A protein surface that mixes greasy side chains, exposed backbone and charged groups asks a lot of a binder. Covering hydrocarbon releases water, but any polar group buried along the way needs a new partner. The site here, on a bacterial rhodanese domain-containing protein, posed that problem across strands, loops and the edge of a helix.

The target's sequence: MKNSIRALLSIAIAAVAVSACNQQSLVSPHPAITNISVADAYKLYNENLTNMSFIVLDVRKPDEFSGGHITGAVNLNYQDPLFQQNAAALDKSKVYLVYCKAGTRSAKASEAMANMGFKKIYNMTGGFDSWSASGYPSEK

The starting design, a helical minibinder of 73 residues: SFLFELEERYGFLRRQEAAAKEAGNGRELAKALKRRRKAMERELRAARKNPPKSKEEAERVRARAAKLFEPLQ

Predicted starting complex, target first:
């Protein structure tokens, strides 16, 4: 009888915790974020060649950036402990095309930036792997 | 930060230079943009090595960099 009561309470606590985690799902669309394919990102990139308020933001580590990146990208390492502080100093009114290697870090960086009040973020799914595989403009 | 501001300007010039190289009649534009990119690269390298210590120093760097974005003649 004692084990049954404790087991029921433990199950209820675990169920509540799981429900709270599920309600805080990763898929919470932020109106500032648009997820786009590499092909659509390349179209956007070319449409904004003369736009000084369009920023290509590489959120990979510095050594990944030095090994090759989108032409004209600027590096802001998402895994830097100071990422939040560094991003907060950026002009939030600009448009950011945000990418990493394959999409995971850039999705997280985009969410963090949106929560800081960034107005428009394009998260490029597929990352630099897909960009470079497509033969799109890259530099070292 | 001030360095990131300069990096954004350098990146913009890089996109412009690359696009001009792809254009069939963009050779002279690409050469002009290459000179601007090289000048911006020097400013960025200098600021990384010896960051401006005052608002006045930073504004002098900004003023030099701003000339690289005036319309080409």
């Amino acid at each position: 009888m004692k084990n049954s009561i404790r087991a029921l309470l433990s199950i209820a606590i675990a169920a509540v915790a799981v429900s709270a985690c599920n309600q805080q799902s990763l898929v919470s669309p932020h109106p500032a974020i648009t997820n786009i394919s590499v092909a659509d990102a390349y179209k956007l990139y070319n449409e904004n060649l003369t736009n000084m308020s369009f920023i290509v933001l590489d959120v990979r580590k510095p050594d990944e950036f030095s090994g090759g990146h989108i032409t004209g990208a600027v590096n802001l390492n998402y895994q830097d402990p100071l990422f939040q502080q560094n991003a907060a100093a950026l002009d939030k009114s600009k448009v950011y095309l945000v990418y990493c290697k394959a999409g995971t870090r850039s999705a997280k960086a985009s969410e963090a930036m949106a929560n800081m009040g960034f107005k428009k973020i394009y998260n490029m799914t597929g990352g630099f792997d897909s960009w470079s595989a497509s033969g799109y403009p890259s530099e070292k | 930060s001030f360095l990131f501001e300069l990096e954004e300007r350098y990146g913009f010039l890089r996109r412009q230079e690359a696009a001009a190289k792809e254009a069939g009649n963009g050779r002279e534009l690409a050469k002009a943009l290459k000179r601007r990119r090289k000048a911006m690269e020097r400013e960025l390298r200098a600021a990384r090595k010896n960051p401006p210590k005052s608002k006045e120093e930073a504004e002098r760097v900004r003023a030099r960099a701003a000339k690289l974005f005036e319309p080409l003649q």

All structures and verdicts on binding here were computed, and none was checked by experiment.

In the starting model, the binder's first helix made most of the contact. Its F4 rested on target L57, V74, L76 and L90, and its E8 lay against target I55 while forming a salt bridge with K94. Binder F12 covered the target's loop of T50, N51 and M52, and binder R14 paired with target E139. Binder R15 leaned on target Y45 and hydrogen-bonded to the backbone of N48, N51 and F54. Finally, binder A19 touched target L49, and F69, from the binder's third helix, reached target M52.

Each step made one edit to the binder and was compared with the running best, initially this starting design.

The first edit, E8K, was predicted to destabilize the complex severely. The lysine lay against target I55 and V74, but the salt bridge to target K94 was gone. Reversing the charge probably replaced attraction with repulsion, while keeping a charged group beside a hydrophobic strand. The starting design remained the running best.

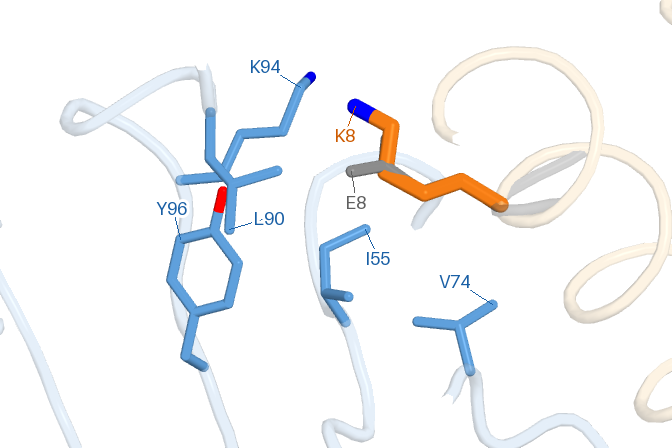
E8K beside target I55, V74 and K94, with the old side chain in gray, the new one in orange and target residues in blue. Dashes in these pictures mark polar contacts in a single prediction; some don't hold up in repeat predictions, and the text doesn't count them.

At the same position, E8I was predicted to stabilize the complex. Isoleucine also gave up the salt bridge and also touched target I55 and V74. Elsewhere, binder R15 gained contact with target L49, and binder F4 lost target L57. Since lysine and isoleucine met the same partners, the difference probably lay in their chemistry: plain hydrocarbon suited these two greasy residues better than either charge. E8I was carried forward.

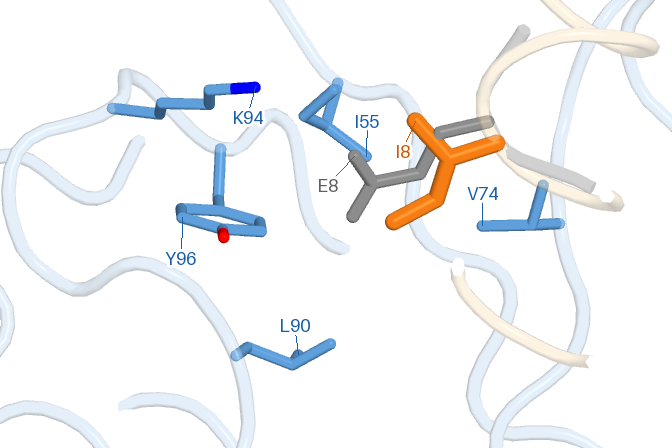
E8I with target I55, V74, L90, K94 and Y96.

Next came F12H, which in the prediction stabilized the complex. Phenylalanine had spread over target T50, N51 and M52, whereas histidine touched only M52 and hydrogen-bonded to its backbone. Binder F4 regained target L57, and binder R15 traded its backbone bonds to target N51 and F54 for one to Y45, while settling against F54. A smaller side chain may have fitted this loop more comfortably. The running best now held E8I+F12H.

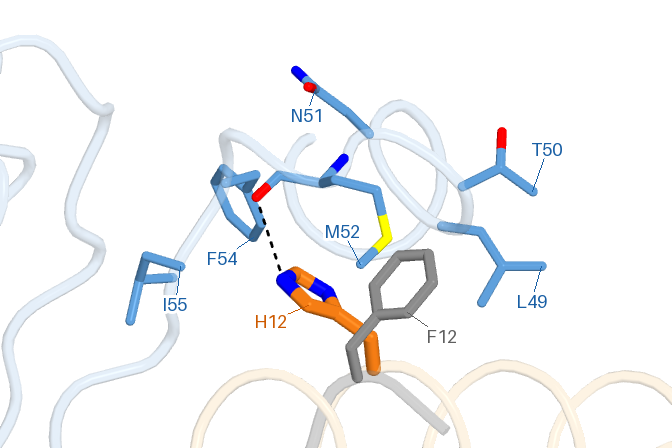
F12H next to target T50, N51, M52 and F54.

F4Q was predicted to destabilize the complex. In the running best, the phenylalanine sat against target L57, V74, N75, L76 and L90. Glutamine exchanged all of that for a hydrogen bond to the backbone of target N86, and binder R15 lost its bonds to target Y45 and N48 while gaining one to F54. The new polar contacts apparently could not pay for uncovering a hydrophobic patch, and F4 stayed.

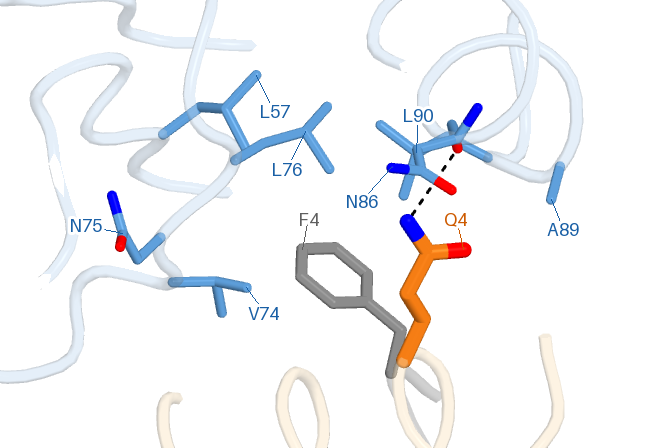
F4Q among target L57, V74, L76, N86 and L90.

For A19I, the prediction was a strongly destabilized complex. Both alanine and isoleucine touched target L49, and the only contact lost was between binder F4 and target N75. That hardly explains so large an effect. One possibility is that a bulky, branched side chain did not fit where the helix passed L49. Alanine was kept.

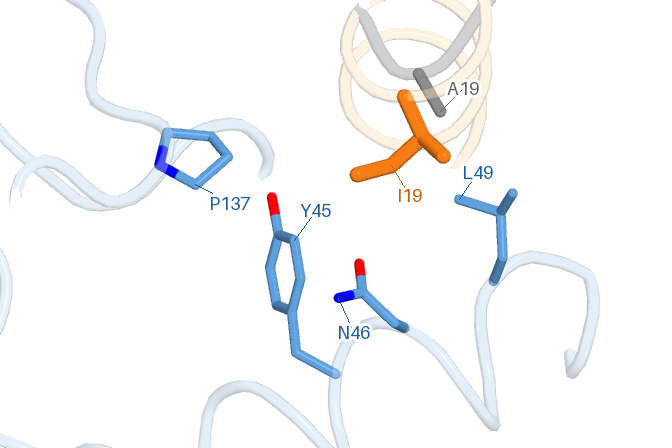
A19I near target Y45, N46, L49 and P137.

With F4H, the complex was predicted to be greatly destabilized. Histidine reached target L76 and N86 but left L57, V74, N75 and L90. Binder E7 picked up target V74, and binder R15 shifted as it had with F4Q. An aromatic ring alone was evidently not enough: the smaller, more polar imidazole seemed a poor substitute for phenylalanine among leucines and a valine.

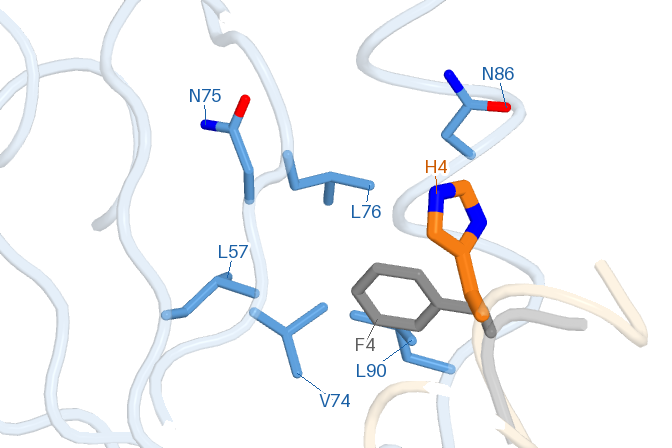
F4H with target L57, V74, L76, N86 and L90.

L29K left the predicted stability about the same. This position, on the binder's second helix, had no lasting contact with the target as either leucine or lysine, although binder Q16 gained a contact with target T50. A charge so far from the interface presumably had little to act on. The edit was not adopted.

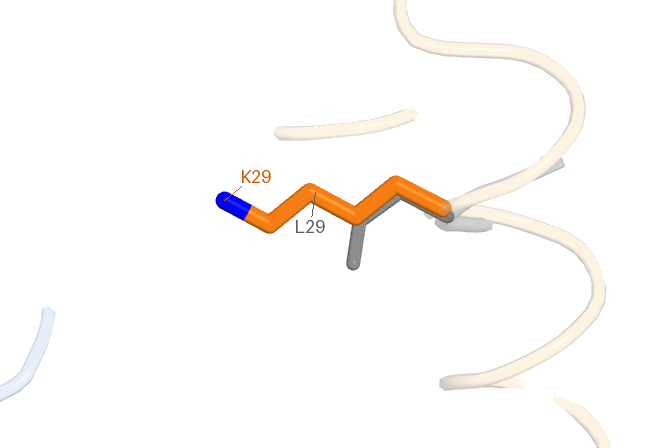
L29K, with no target residue close enough to be drawn.

A18S made no appreciable difference to the complex's predicted stability. Alanine had only grazed target T71, and serine brushed T71 and P137. Its hydroxyl formed no hydrogen bond to the target, so the swap probably amounted to one small side chain replacing another at the rim. The running best kept A18.

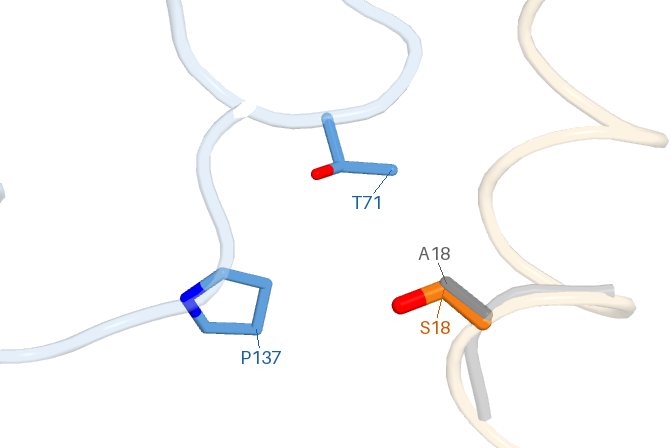
A18S beside target T71 and P137.

E22R was predicted neither to stabilize nor to destabilize the complex to any real degree. The glutamate had no steady partner on the target, while the longer arginine reached target P137. Such a peripheral touch, made by a flexible side chain, was probably worth little. With no charged partner engaged, the reversal seemed to go unnoticed, and E22 remained.

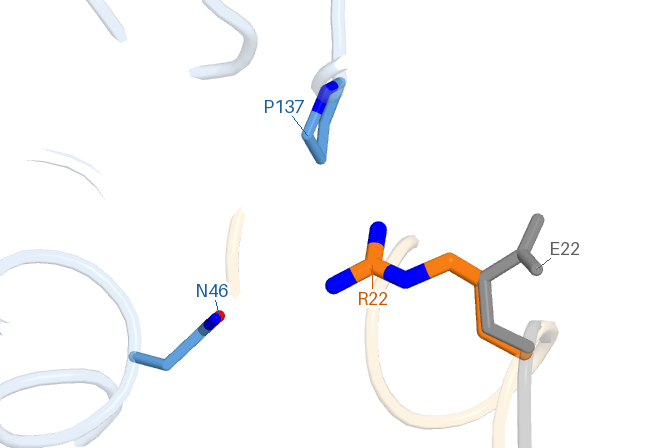
E22R near target N46 and P137.

The following step, F4G, brought a large predicted destabilization of the complex. With no side chain, the position lost steady contact with all of target L57, V74, N75, L76 and L90. Binder R15 again let go of target Y45, N48 and L49, bonding to the F54 backbone instead. Glycine can also loosen a helix, but what it shared with glutamine and histidine was a failure to cover the hydrophobic patch, the likeliest common cause.

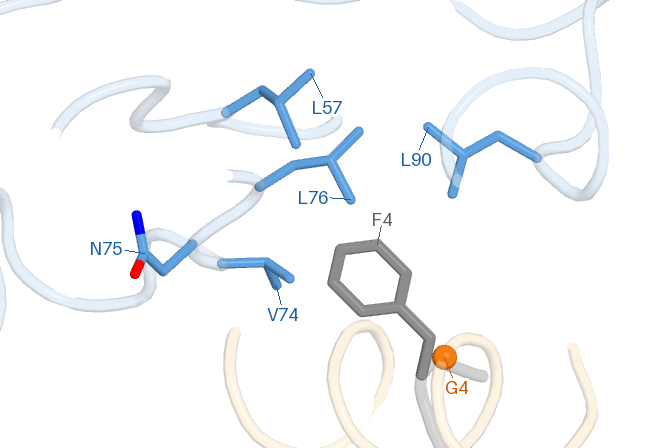
F4G with target L57, V74, N75, L76 and L90.

G11D was predicted to destabilize the complex drastically. The binder's glycine had just skimmed target G72, and with aspartate there the binder could no longer be placed on the target with confidence. That left no new contacts to interpret. Plausibly, a carboxylate was forced close to the target's backbone, with little room and poor access to water. Glycine stayed.

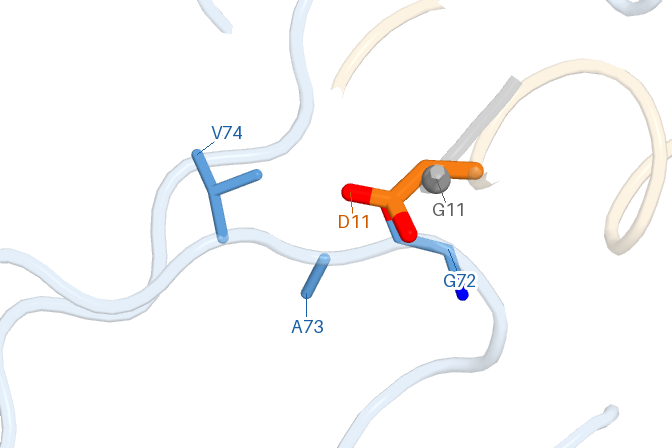
G11D facing target G72, A73 and V74.

Back at the loop, H12N destabilized the complex in the prediction. Asparagine still touched target M52, but its hydrogen bond went to the backbone of N51 instead of M52. Binder R15 lost its bond to target Y45 and its packing against F54 and G72, gaining a backbone bond to F54. Simply offering the loop a hydrogen bond did not seem sufficient, perhaps because the small amide gave M52 less surface to rest against. H12 was retained.

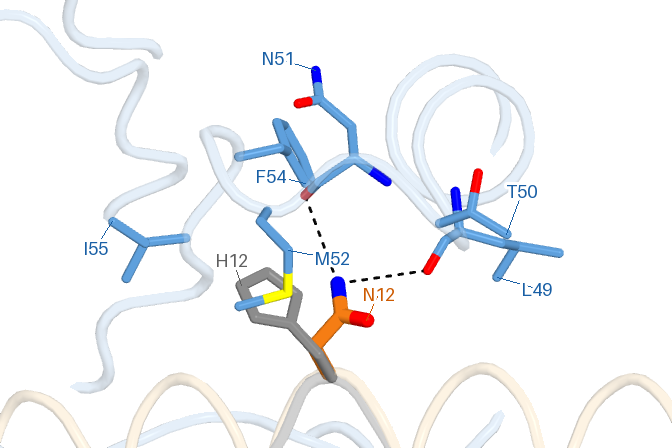
H12N alongside target T50, N51, M52 and F54.

R15Q was predicted to destabilize the complex sharply. Arginine had hydrogen-bonded to the backbone of target Y45 and N48 while lying against Y45, L49, F54 and G72. Glutamine kept the packing with Y45 and G72 and bonded to the backbone of T71 instead. Binder H12 moved its bond from target M52 to F54, and binder Q16 lost target L49. The shorter amide probably could not match arginine's reach or its ability to donate to several backbone carbonyls at once.

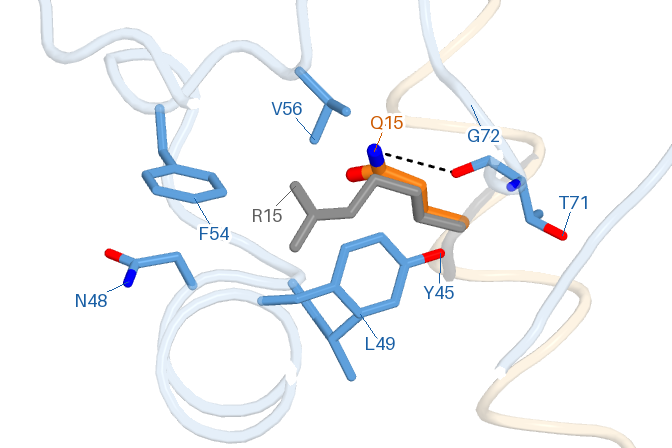
R15Q among target Y45, N48, L49, F54, T71 and G72.

One residue along, Q16T also produced a large predicted destabilization. Glutamine had rested on target L49, whereas threonine only glanced off L49 and T50. Binder R15 lost its bond to target Y45 and its packing against L49 and F54, and bonded to the N51 and F54 backbone. Threonine is short and less comfortable in a helix, so it may have both exposed L49 and disturbed its neighbor. The running best kept Q16.

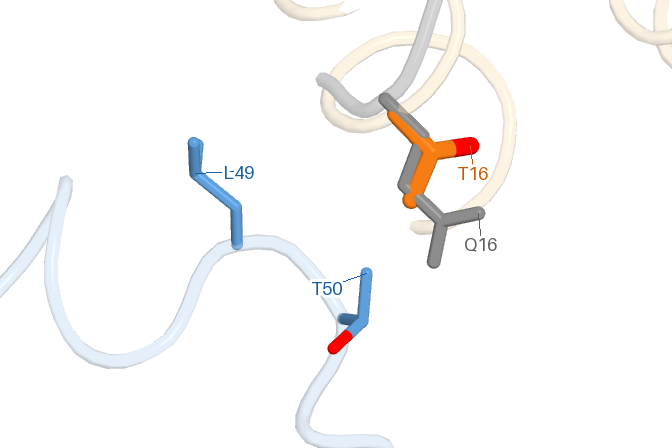
Q16T next to target L49 and T50.

The complex was predicted to be destabilized by R15V. Valine touched only target L49 and could make none of arginine's side-chain hydrogen bonds, while binder Q16 and A19 both lost L49. Like R15Q, this suggested that the site favored a long side chain with several hydrogen-bond donors. The contacts did not explain why valine cost less than glutamine, which had kept more of them.

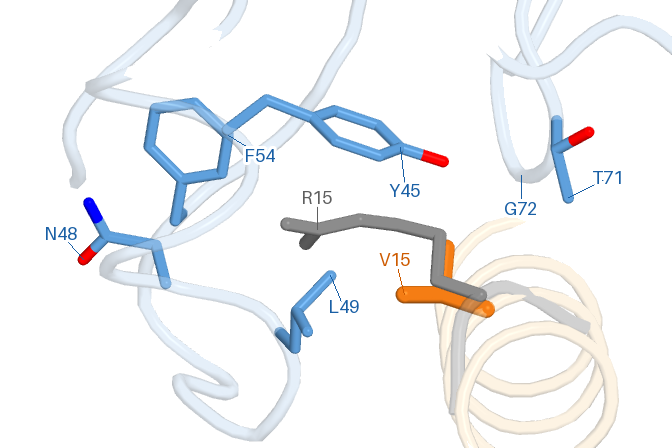
R15V with target Y45, N48, L49, F54 and G72.

H12I left the complex's predicted stability essentially unchanged. Isoleucine lay against target M52 without a hydrogen bond. Binder R15 gained backbone bonds to target L49, N51 and F54 while losing Y45's bond and the G72 contact, and binder F4 lost target L57. Histidine's hydrogen bond was thus dispensable, perhaps offset by R15's new ones. Across all four residues tried here, a medium-sized side chain against M52 seemed the best fit. H12 stayed.

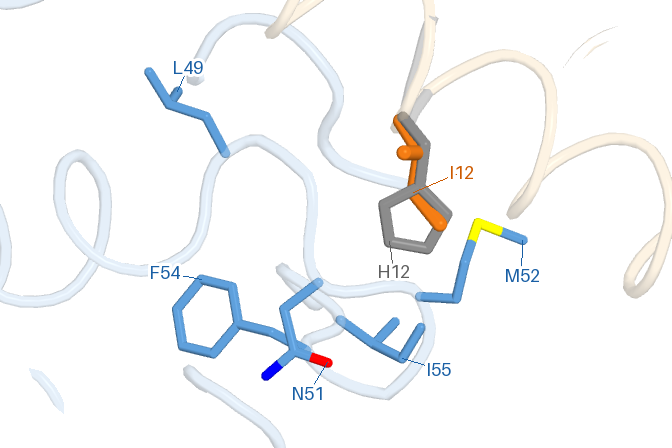
H12I beside target L49, N51, M52 and F54.

G11A was predicted to have about no effect on the complex's stability. The new methyl group settled against target G72, and binder R14 gained a bond to the backbone of target A73 and closer packing with E139. Meanwhile, binder F4 lost target L57, and binder R15 lost G72 and its bond to Y45. These shifts may have canceled out. The position apparently accepted a methyl group though not a carboxylate, and the edit was not carried forward.

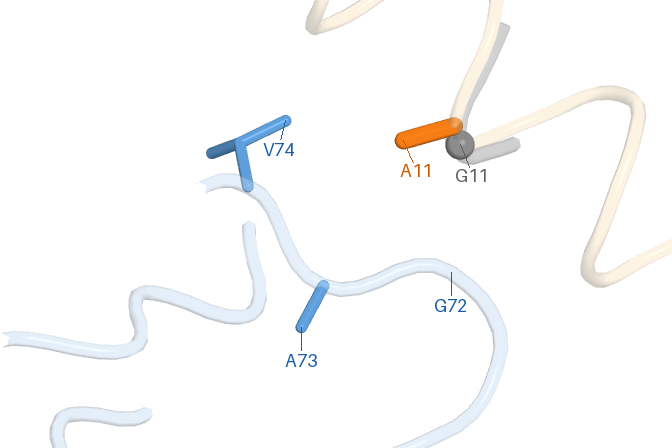
G11A with target G72, A73 and V74.

The overall best design was therefore E8I+F12H. Its complex was predicted to be far more stable than the starting one, with a confidently modelled interface.

The final sequence: SFLFELEIRYGHLRRQEAAAKEAGNGRELAKALKRRRKAMERELRAARKNPPKSKEEAERVRARAAKLFEPLQ

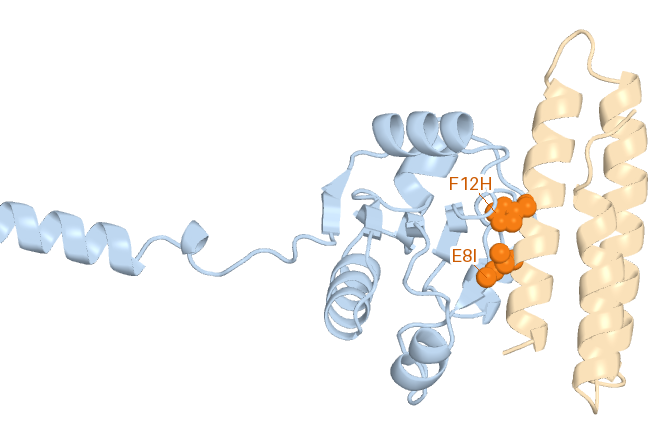
The whole final complex, with the target in pale blue, the binder in pale orange and the side chains that differ from the start as orange spheres.

For this target, the predictions favored two anchors on the binder's first helix. One was a large hydrophobic ring at position 4, covering target L57, V74, L76 and L90. The other was arginine at position 15, bonding to the target's backbone around Y45 and N48. Between them, they favored hydrocarbon at binder position 8, against target I55 and V74, even at the price of a salt bridge. They also favored glycine or alanine at 11, and histidine or isoleucine at 12, against target M52.

Near target L49, glutamine was preferred to threonine at binder position 16, and alanine to isoleucine at 19. Binder R14 and F69 kept their contacts with target E139 and M52 but were never varied, while positions 18, 22 and 29 tolerated the one edit each received. The changes to avoid, by these predictions, were a polar or missing side chain at binder position 4, a positive charge at 8, a carboxylate at 11, asparagine at 12, shorter side chains at 15 or 16, and added bulk at 19.